A helical minibinder against the glucose phosphotransferase system

The target comes from the glucose-specific IIC/IIB/IIA component of the Bacillota phosphotransferase system, which imports and phosphorylates sugar.

Target sequence: MFLKFKKEEDICSPINGTVKPITEAPDPAFSQKMMGDGFCVEPEDGVVVSPVKGTVATVFPTKHAVGITTKKGLELIIHFGMETVSLNGEGFTALVEAGDKVDVGDELLKVDIEKIKDKVPSLVTPVVVSNAEGKTFDLVKEGKVNRGEVVLKVK

Starting 64-residue binder: MLEEALRRALERSSPYIRSYFEKVRGGRSARELLEAIKEKAKKDLEFRIFLYDVIRELIKMERR

This is the structural model for those sequences.
Amino acid sequence: MFLKFKKEEDICSPINGTVKPITEAPDPAFSQKMMGDGFCVEPEDGVVVSPVKGTVATVFPTKHAVGITTKKGLELIIHFGMETVSLNGEGFTALVEAGDKVDVGDELLKVDIEKIKDKVPSLVTPVVVSNAEGKTFDLVKEGKVNRGEVVLKVK
Amino acid sequence: MLEEALRRALERSSPYIRSYFEKVRGGRSARELLEAIKEKAKKDLEFRIFLYDVIRELIKMERR
């Protein structure tokens, strides 16, 4: 008889930085989980990689936000900083487009943090699963992380 | 004001989002459009990000 383990999905940090619970995000829409459940990262640099294996669902025109769908149907949003949509793409370079297949660690965005840091209220970057209903979220890492390190397990 | 928030958010949105609004705009109030966006955002990540942007614009306008 086979032992069959329930598979969970790992979500890695997309950014070198400091991981915190999503409830510590400096925007109620994220901290109250209105956009979904996950974590946030205070970035050390502007290199943003895919936190999962999946398909890019969208790169917003202002390039501050990327949506990714995993094979199992998780719908992720990576939203770099707070109020960064108002920069109209200043400081952001997209390295992928909608439809692209990505693996953990594939570069998504490059952000010129020095150029933008004084133009927005925060660089804290939410990483949330927008279709969170019925799922269990286990934050397995807080504090200092490198890109590609597992931070969140979703069942 | 919801109408102005939608306008500002649409200016920064993709052709995909703007195309949707061209299809559904006919005769709808800003409130009816918001409800349509909320329904779309349940299963569409791009609309989810767009909805967040609309909400942020509304919050800014309330600070008069």

The target's site has a floor of strands bearing Thr58, Ala65, Ile77 and His79. Loops and helices surround it with nonpolar Phe30, Met35, Phe60 and Val85 and acidic Asp27, Glu75 and Glu83. The binder's fourth helix lies across it. All structures and binding changes here are computational predictions, not observations. Each round mutates the baseline, the best design so far, and only improvements carry forward.

The first round, Y52V, gives a far worse predicted interface than the baseline. Tyr52, on the binder's fourth helix, hydrogen-bonds to the target's Asp27 and lies against Ala29, Phe30, Met35 and His79. Valine lacks that reach and hydroxyl, which may be why the variant has no reliable placement.

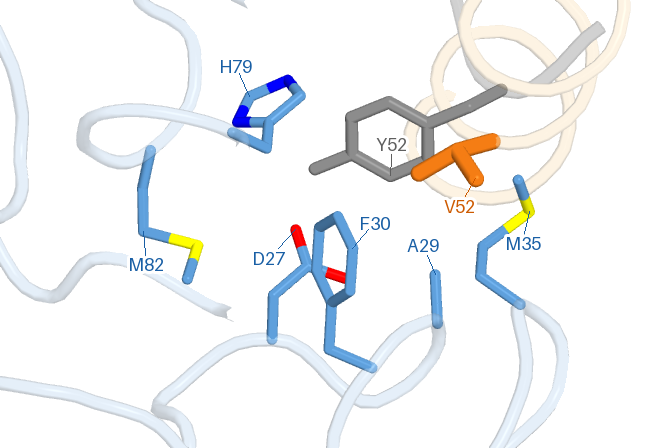
Y52V near the target's Asp27, Phe30, Met35 and His79, with the old side chain gray, the new one orange and target residues blue. These views use one predicted model apiece and draw its polar contacts as dashes; a bond that most other predictions lack is treated as absent in the text.

Predicted binding falls sharply after L45D/F50Y, and the complex becomes uncertain. On the same helix, Leu45 covers the target's Gly67, Glu75, Leu76 and Ile77, while Phe50 meets its Phe60. An aspartate beside Glu75 could be repelled, but neither mutation is tested alone.

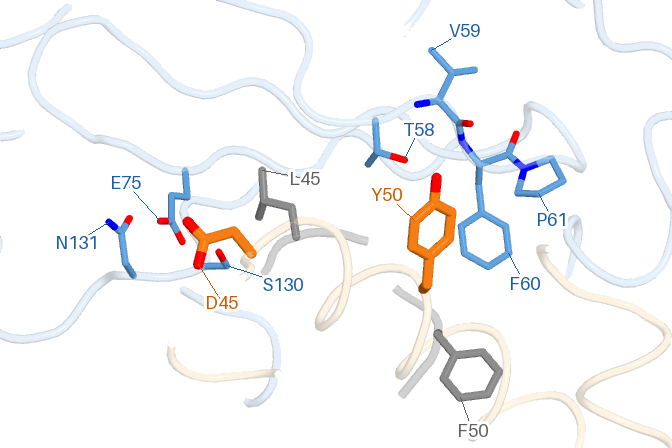
L45D/F50Y laid onto the earlier pose, near the target's Phe60 and Glu75.

Y52M is modelled as strongly destabilizing for binding. Methionine cannot reproduce tyrosine's hydrogen bond to the target's Asp27, and in this background no dependable binding mode emerges.

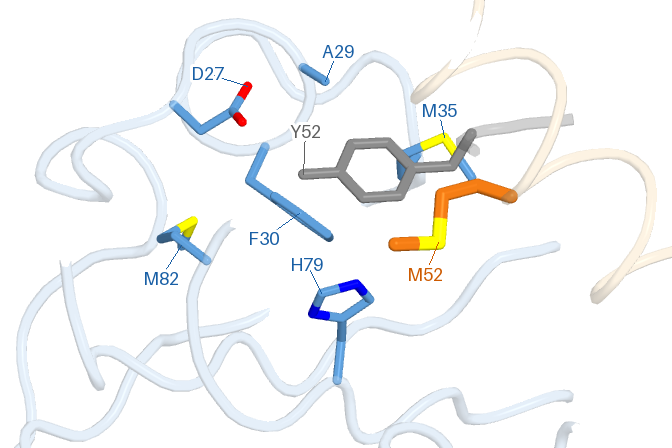
Y52M beside the target's Asp27, Phe30, Met35 and His79.

R56S renders the binder stickier in the prediction and becomes the baseline. Arg56, on the fourth helix, forms salt bridges with the target's Asp27 and Glu83, whereas serine only grazes Asp27. Meanwhile the binder's Lys60 reaches Glu83, and its Arg48 leaves the target's Met35 and Ile77 for a salt bridge with Glu75 and a hydrogen bond to Ser130. These shifts may outweigh the lost bridges, whose value is often reduced by the cost of shedding water.

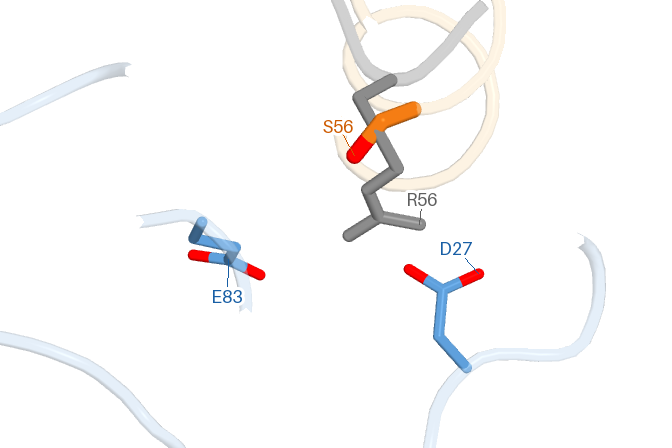
R56S with the target's Asp27 and Glu83.

S13A/R63L is expected to leave the binder holding less tightly. The binder's loop residue Ser13 brushes the target's Phe60 and Pro61, and alanine brushes only Pro61. Near the end of the fourth helix, leucine loses Arg63's faint contact with the target's Pro28. Such marginal contacts hardly explain the decline.

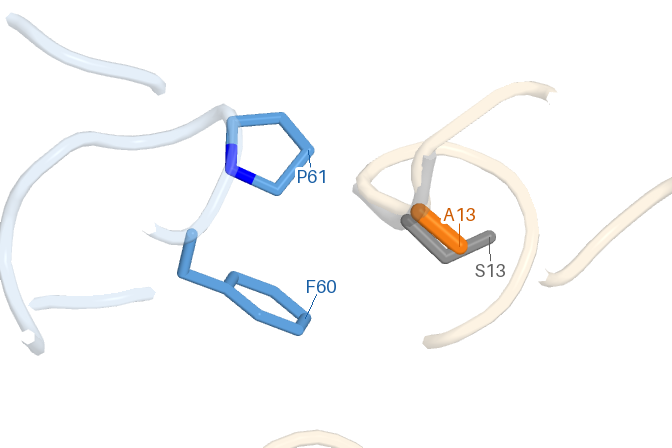
S13A near the target's Phe60 and Pro61.

The R48M variant gains computed strength and is kept. On the fourth helix, Met48 gives up arginine's polar bonds to the target's Glu75 and Ser130, and instead rests against Met35, Ile77 and Ser130. A flexible, uncharged chain apparently suits this largely nonpolar patch better.

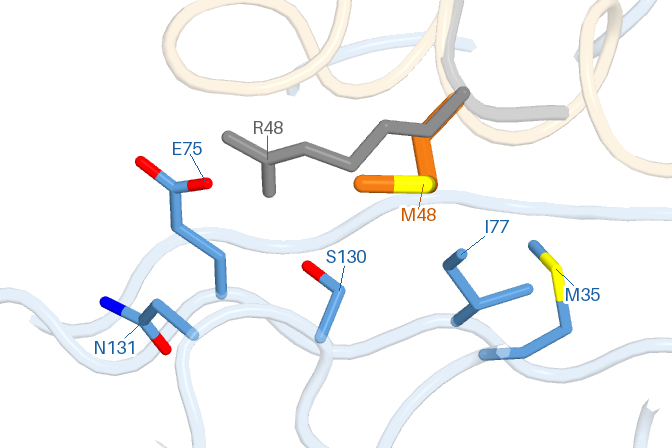
R48M among the target's Met35, Glu75, Ile77 and Ser130.

With F50W, the predicted interface is worse than the baseline's. Both rings contact only the target's Phe60, so the extra bulk finds no new partner, though the contacts do not explain the loss.

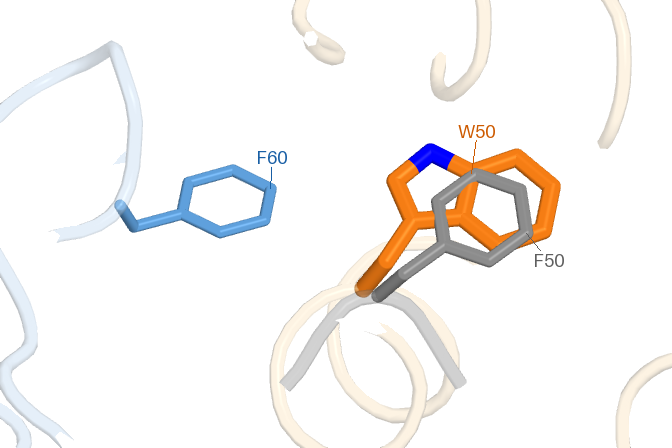
F50W against the target's Phe60.

Modelled binding is greatly reduced after E46V, with no trustworthy arrangement of the complex. Glu46, on the fourth helix, hydrogen-bonds to the target's Thr58 and leans on Phe60. Short, branched valine cannot make that bond and is less suited to a helix, and either may matter.

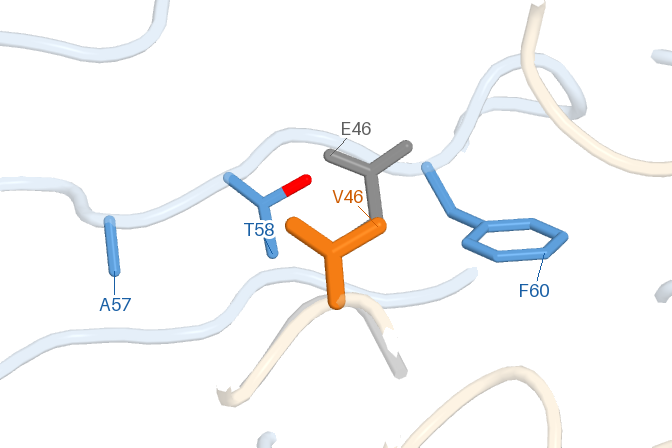
E46V laid onto the earlier pose, near the target's Ala57, Thr58 and Phe60.

Y52N is predicted to destabilize the complex severely, leaving its geometry unresolved. Asparagine can form hydrogen bonds, but is probably too short and polar to replace tyrosine against the target's Phe30 and Met35.

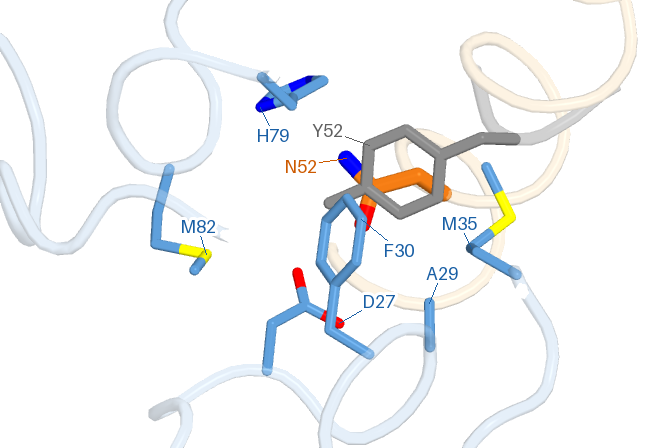
Y52N near the target's Asp27, Phe30, Met35 and His79.

R12Y/Y52M makes the binder stickier in the model, and both mutations carry forward. On the first helix, Arg12 contacts only the target's Val85, while tyrosine also spreads over Thr62, Ser86 and Asn88. Met52 loses the bond to Asp27 but nestles against Phe30, Met35 and Ile77. The binder's Asp53 gains hydrogen bonds to the target's His64 and His79, and its Ile17 reaches Phe60. Its Glu46 loses the bond to Thr58, and its Met48 parts from Met35.

Y52M alone fares badly in the third round, so its effect appears to depend on context. Tyr12 may compensate, but R56S and R48M are also now present, and the credit cannot be divided.

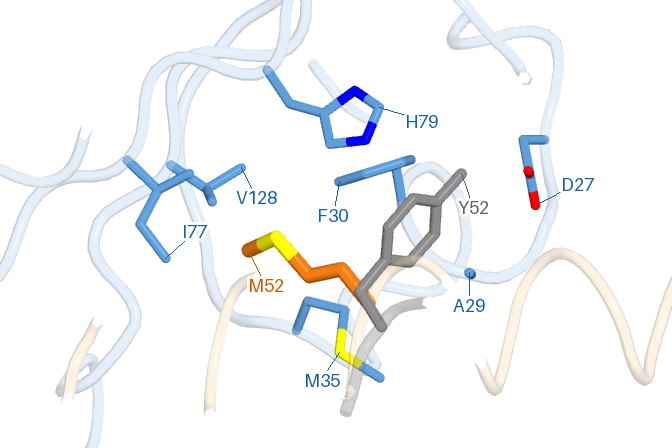
Y52M with the target's Asp27, Phe30, Met35 and Ile77.

E46L/F50W/S56A/K60P is expected to bind far less tightly. Leu46 and Trp50 keep their predecessors' partners, but Ala56 loses a hydrogen bond that Ser56 by now makes to the target's Asp27. Pro60 removes the salt bridge to Glu83 and may distort the helix. Elsewhere the binder's Tyr12 leaves the target's Thr62, and its Ile55 leaves Met34. Only F50W has been tried alone, and it is unfavorable there too.

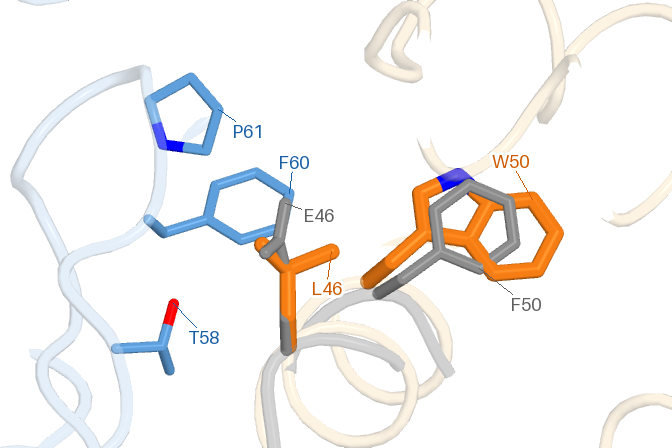
E46L and F50W beside the target's Thr58, Phe60 and Pro61.

The S56K variant loses predicted strength against the baseline. Lysine trades the hydrogen bond to the target's Asp27 for contact with Glu83. The binder's Glu46 regains its bond to Thr58, but its Asp53 loses both histidine bonds and its Ile59 leaves Pro28. Taken with R56S, this suggests that long cationic chains fit poorly here despite the nearby acids.

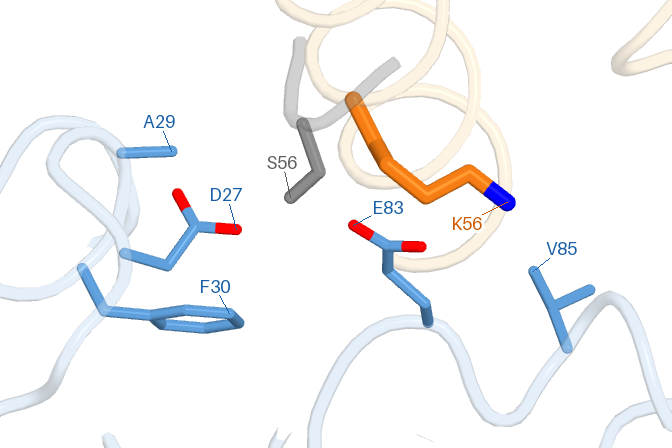
S56K near the target's Asp27 and Glu83.

For S14D/M48K/I49R/D53Y, the computed interface is far worse, with no credible docking. The binder's loop residue Ser14 only skims the target's Pro61, but Met48 lies on Ile77, Ile49 sits among Phe60, Ala65 and Ile77, and Asp53 bonds to the histidines. Putting charge on the nonpolar floor and removing those bonds could each be costly.

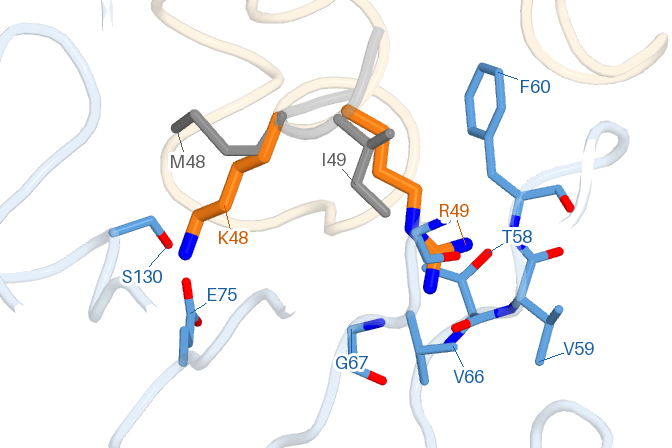
I49R and M48K laid onto the earlier pose, near the target's Phe60, Ala65, Glu75 and Ser130.

Predicted binding drops steeply after M52W. Tryptophan keeps the target's Phe30 and Met35 but exchanges Ile77 for His79, while the binder's Met48 regains Met35. The rigid double ring may fit less well than methionine, though the contacts do not account for so large a loss.

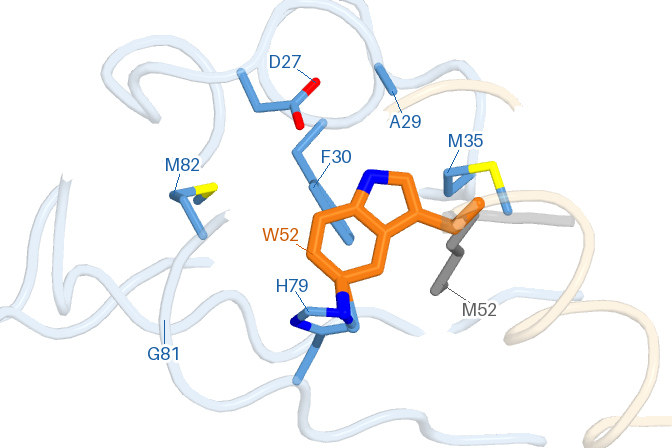
M52W among the target's Phe30, Met35 and His79.

S13A/L45M/I55M/I59F is modelled as stabilizing and becomes the baseline. Met45 keeps leucine's current partners, the target's Ala57, Gly67, Glu75 and Ile77, and adds Ile68 and Leu76. Further along the helix, Met55 retains Met35 but loses Ala29 and Met34, and Phe59 covers Pro28, Ala29 and Met34 as isoleucine does. Ala13 remains peripheral. Broader coverage of the strands is a plausible cause, but no mutation is isolated.

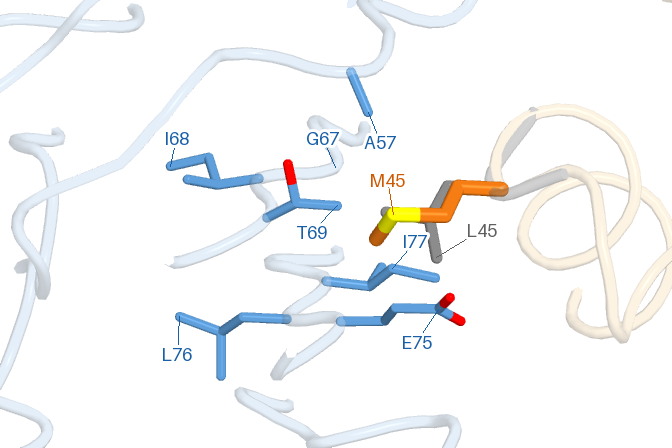
L45M over the target's Ala57, Gly67, Ile68, Leu76 and Ile77.

E22H/L58Y leaves the binder about as sticky as before in the prediction, and is not adopted. Neither position, on the second and fourth helices respectively, has lasting contact with the target before or after.

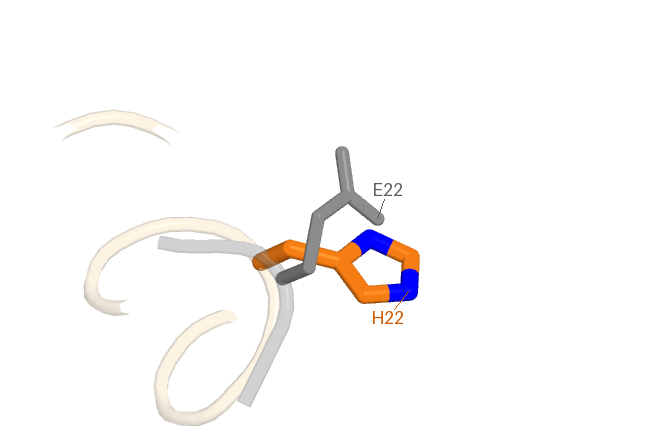
E22H, with no target residue close enough to be drawn.

The best design overall carries R12Y/S13A/L45M/R48M/Y52M/I55M/R56S/I59F. It is predicted to bind far better than the start, with a confidently modelled interface.

Final sequence: MLEEALRRALEYASPYIRSYFEKVRGGRSARELLEAIKEKAKKDMEFMIFLMDVMSELFKMERR

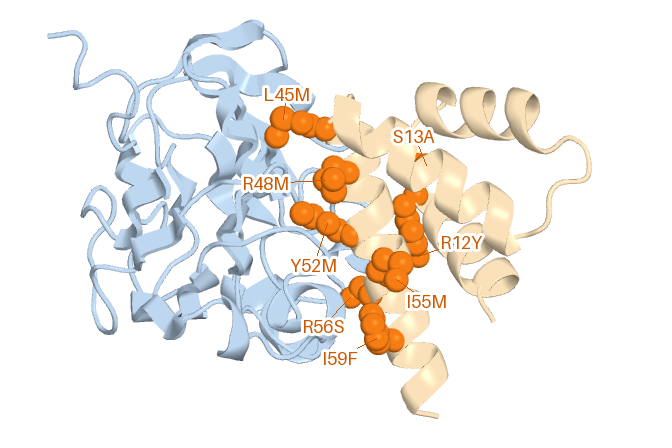
The final complex, with the target pale blue, the binder pale orange and side chains that differ from the start as orange spheres.

For this target, the predictions favor a helix with a largely nonpolar face. Binder Met45, Met48, Ile49 and Met52 gather around the target's Ile77, Leu51 and Met55 meet Met35, and Phe59 covers Pro28, Ala29 and Met34. The binder's Ile17, Glu46 and Phe50 flank the target's Phe60, and its Tyr12 extends the interface around Val85. Position 52 depends on context, with methionine favored only alongside other mutations.

The favored designs also keep specific polar pairs: binder Asp53 with the target's histidines, a small Ser56 with Asp27, and Lys60 with Glu83. The predictions disfavor long cations at binder position 56, tryptophan at 50 or 52, valine at 46, and short side chains at 52. Charge at 45, 48 or 49 and proline at 60 also look risky, although only position 48 is tested alone.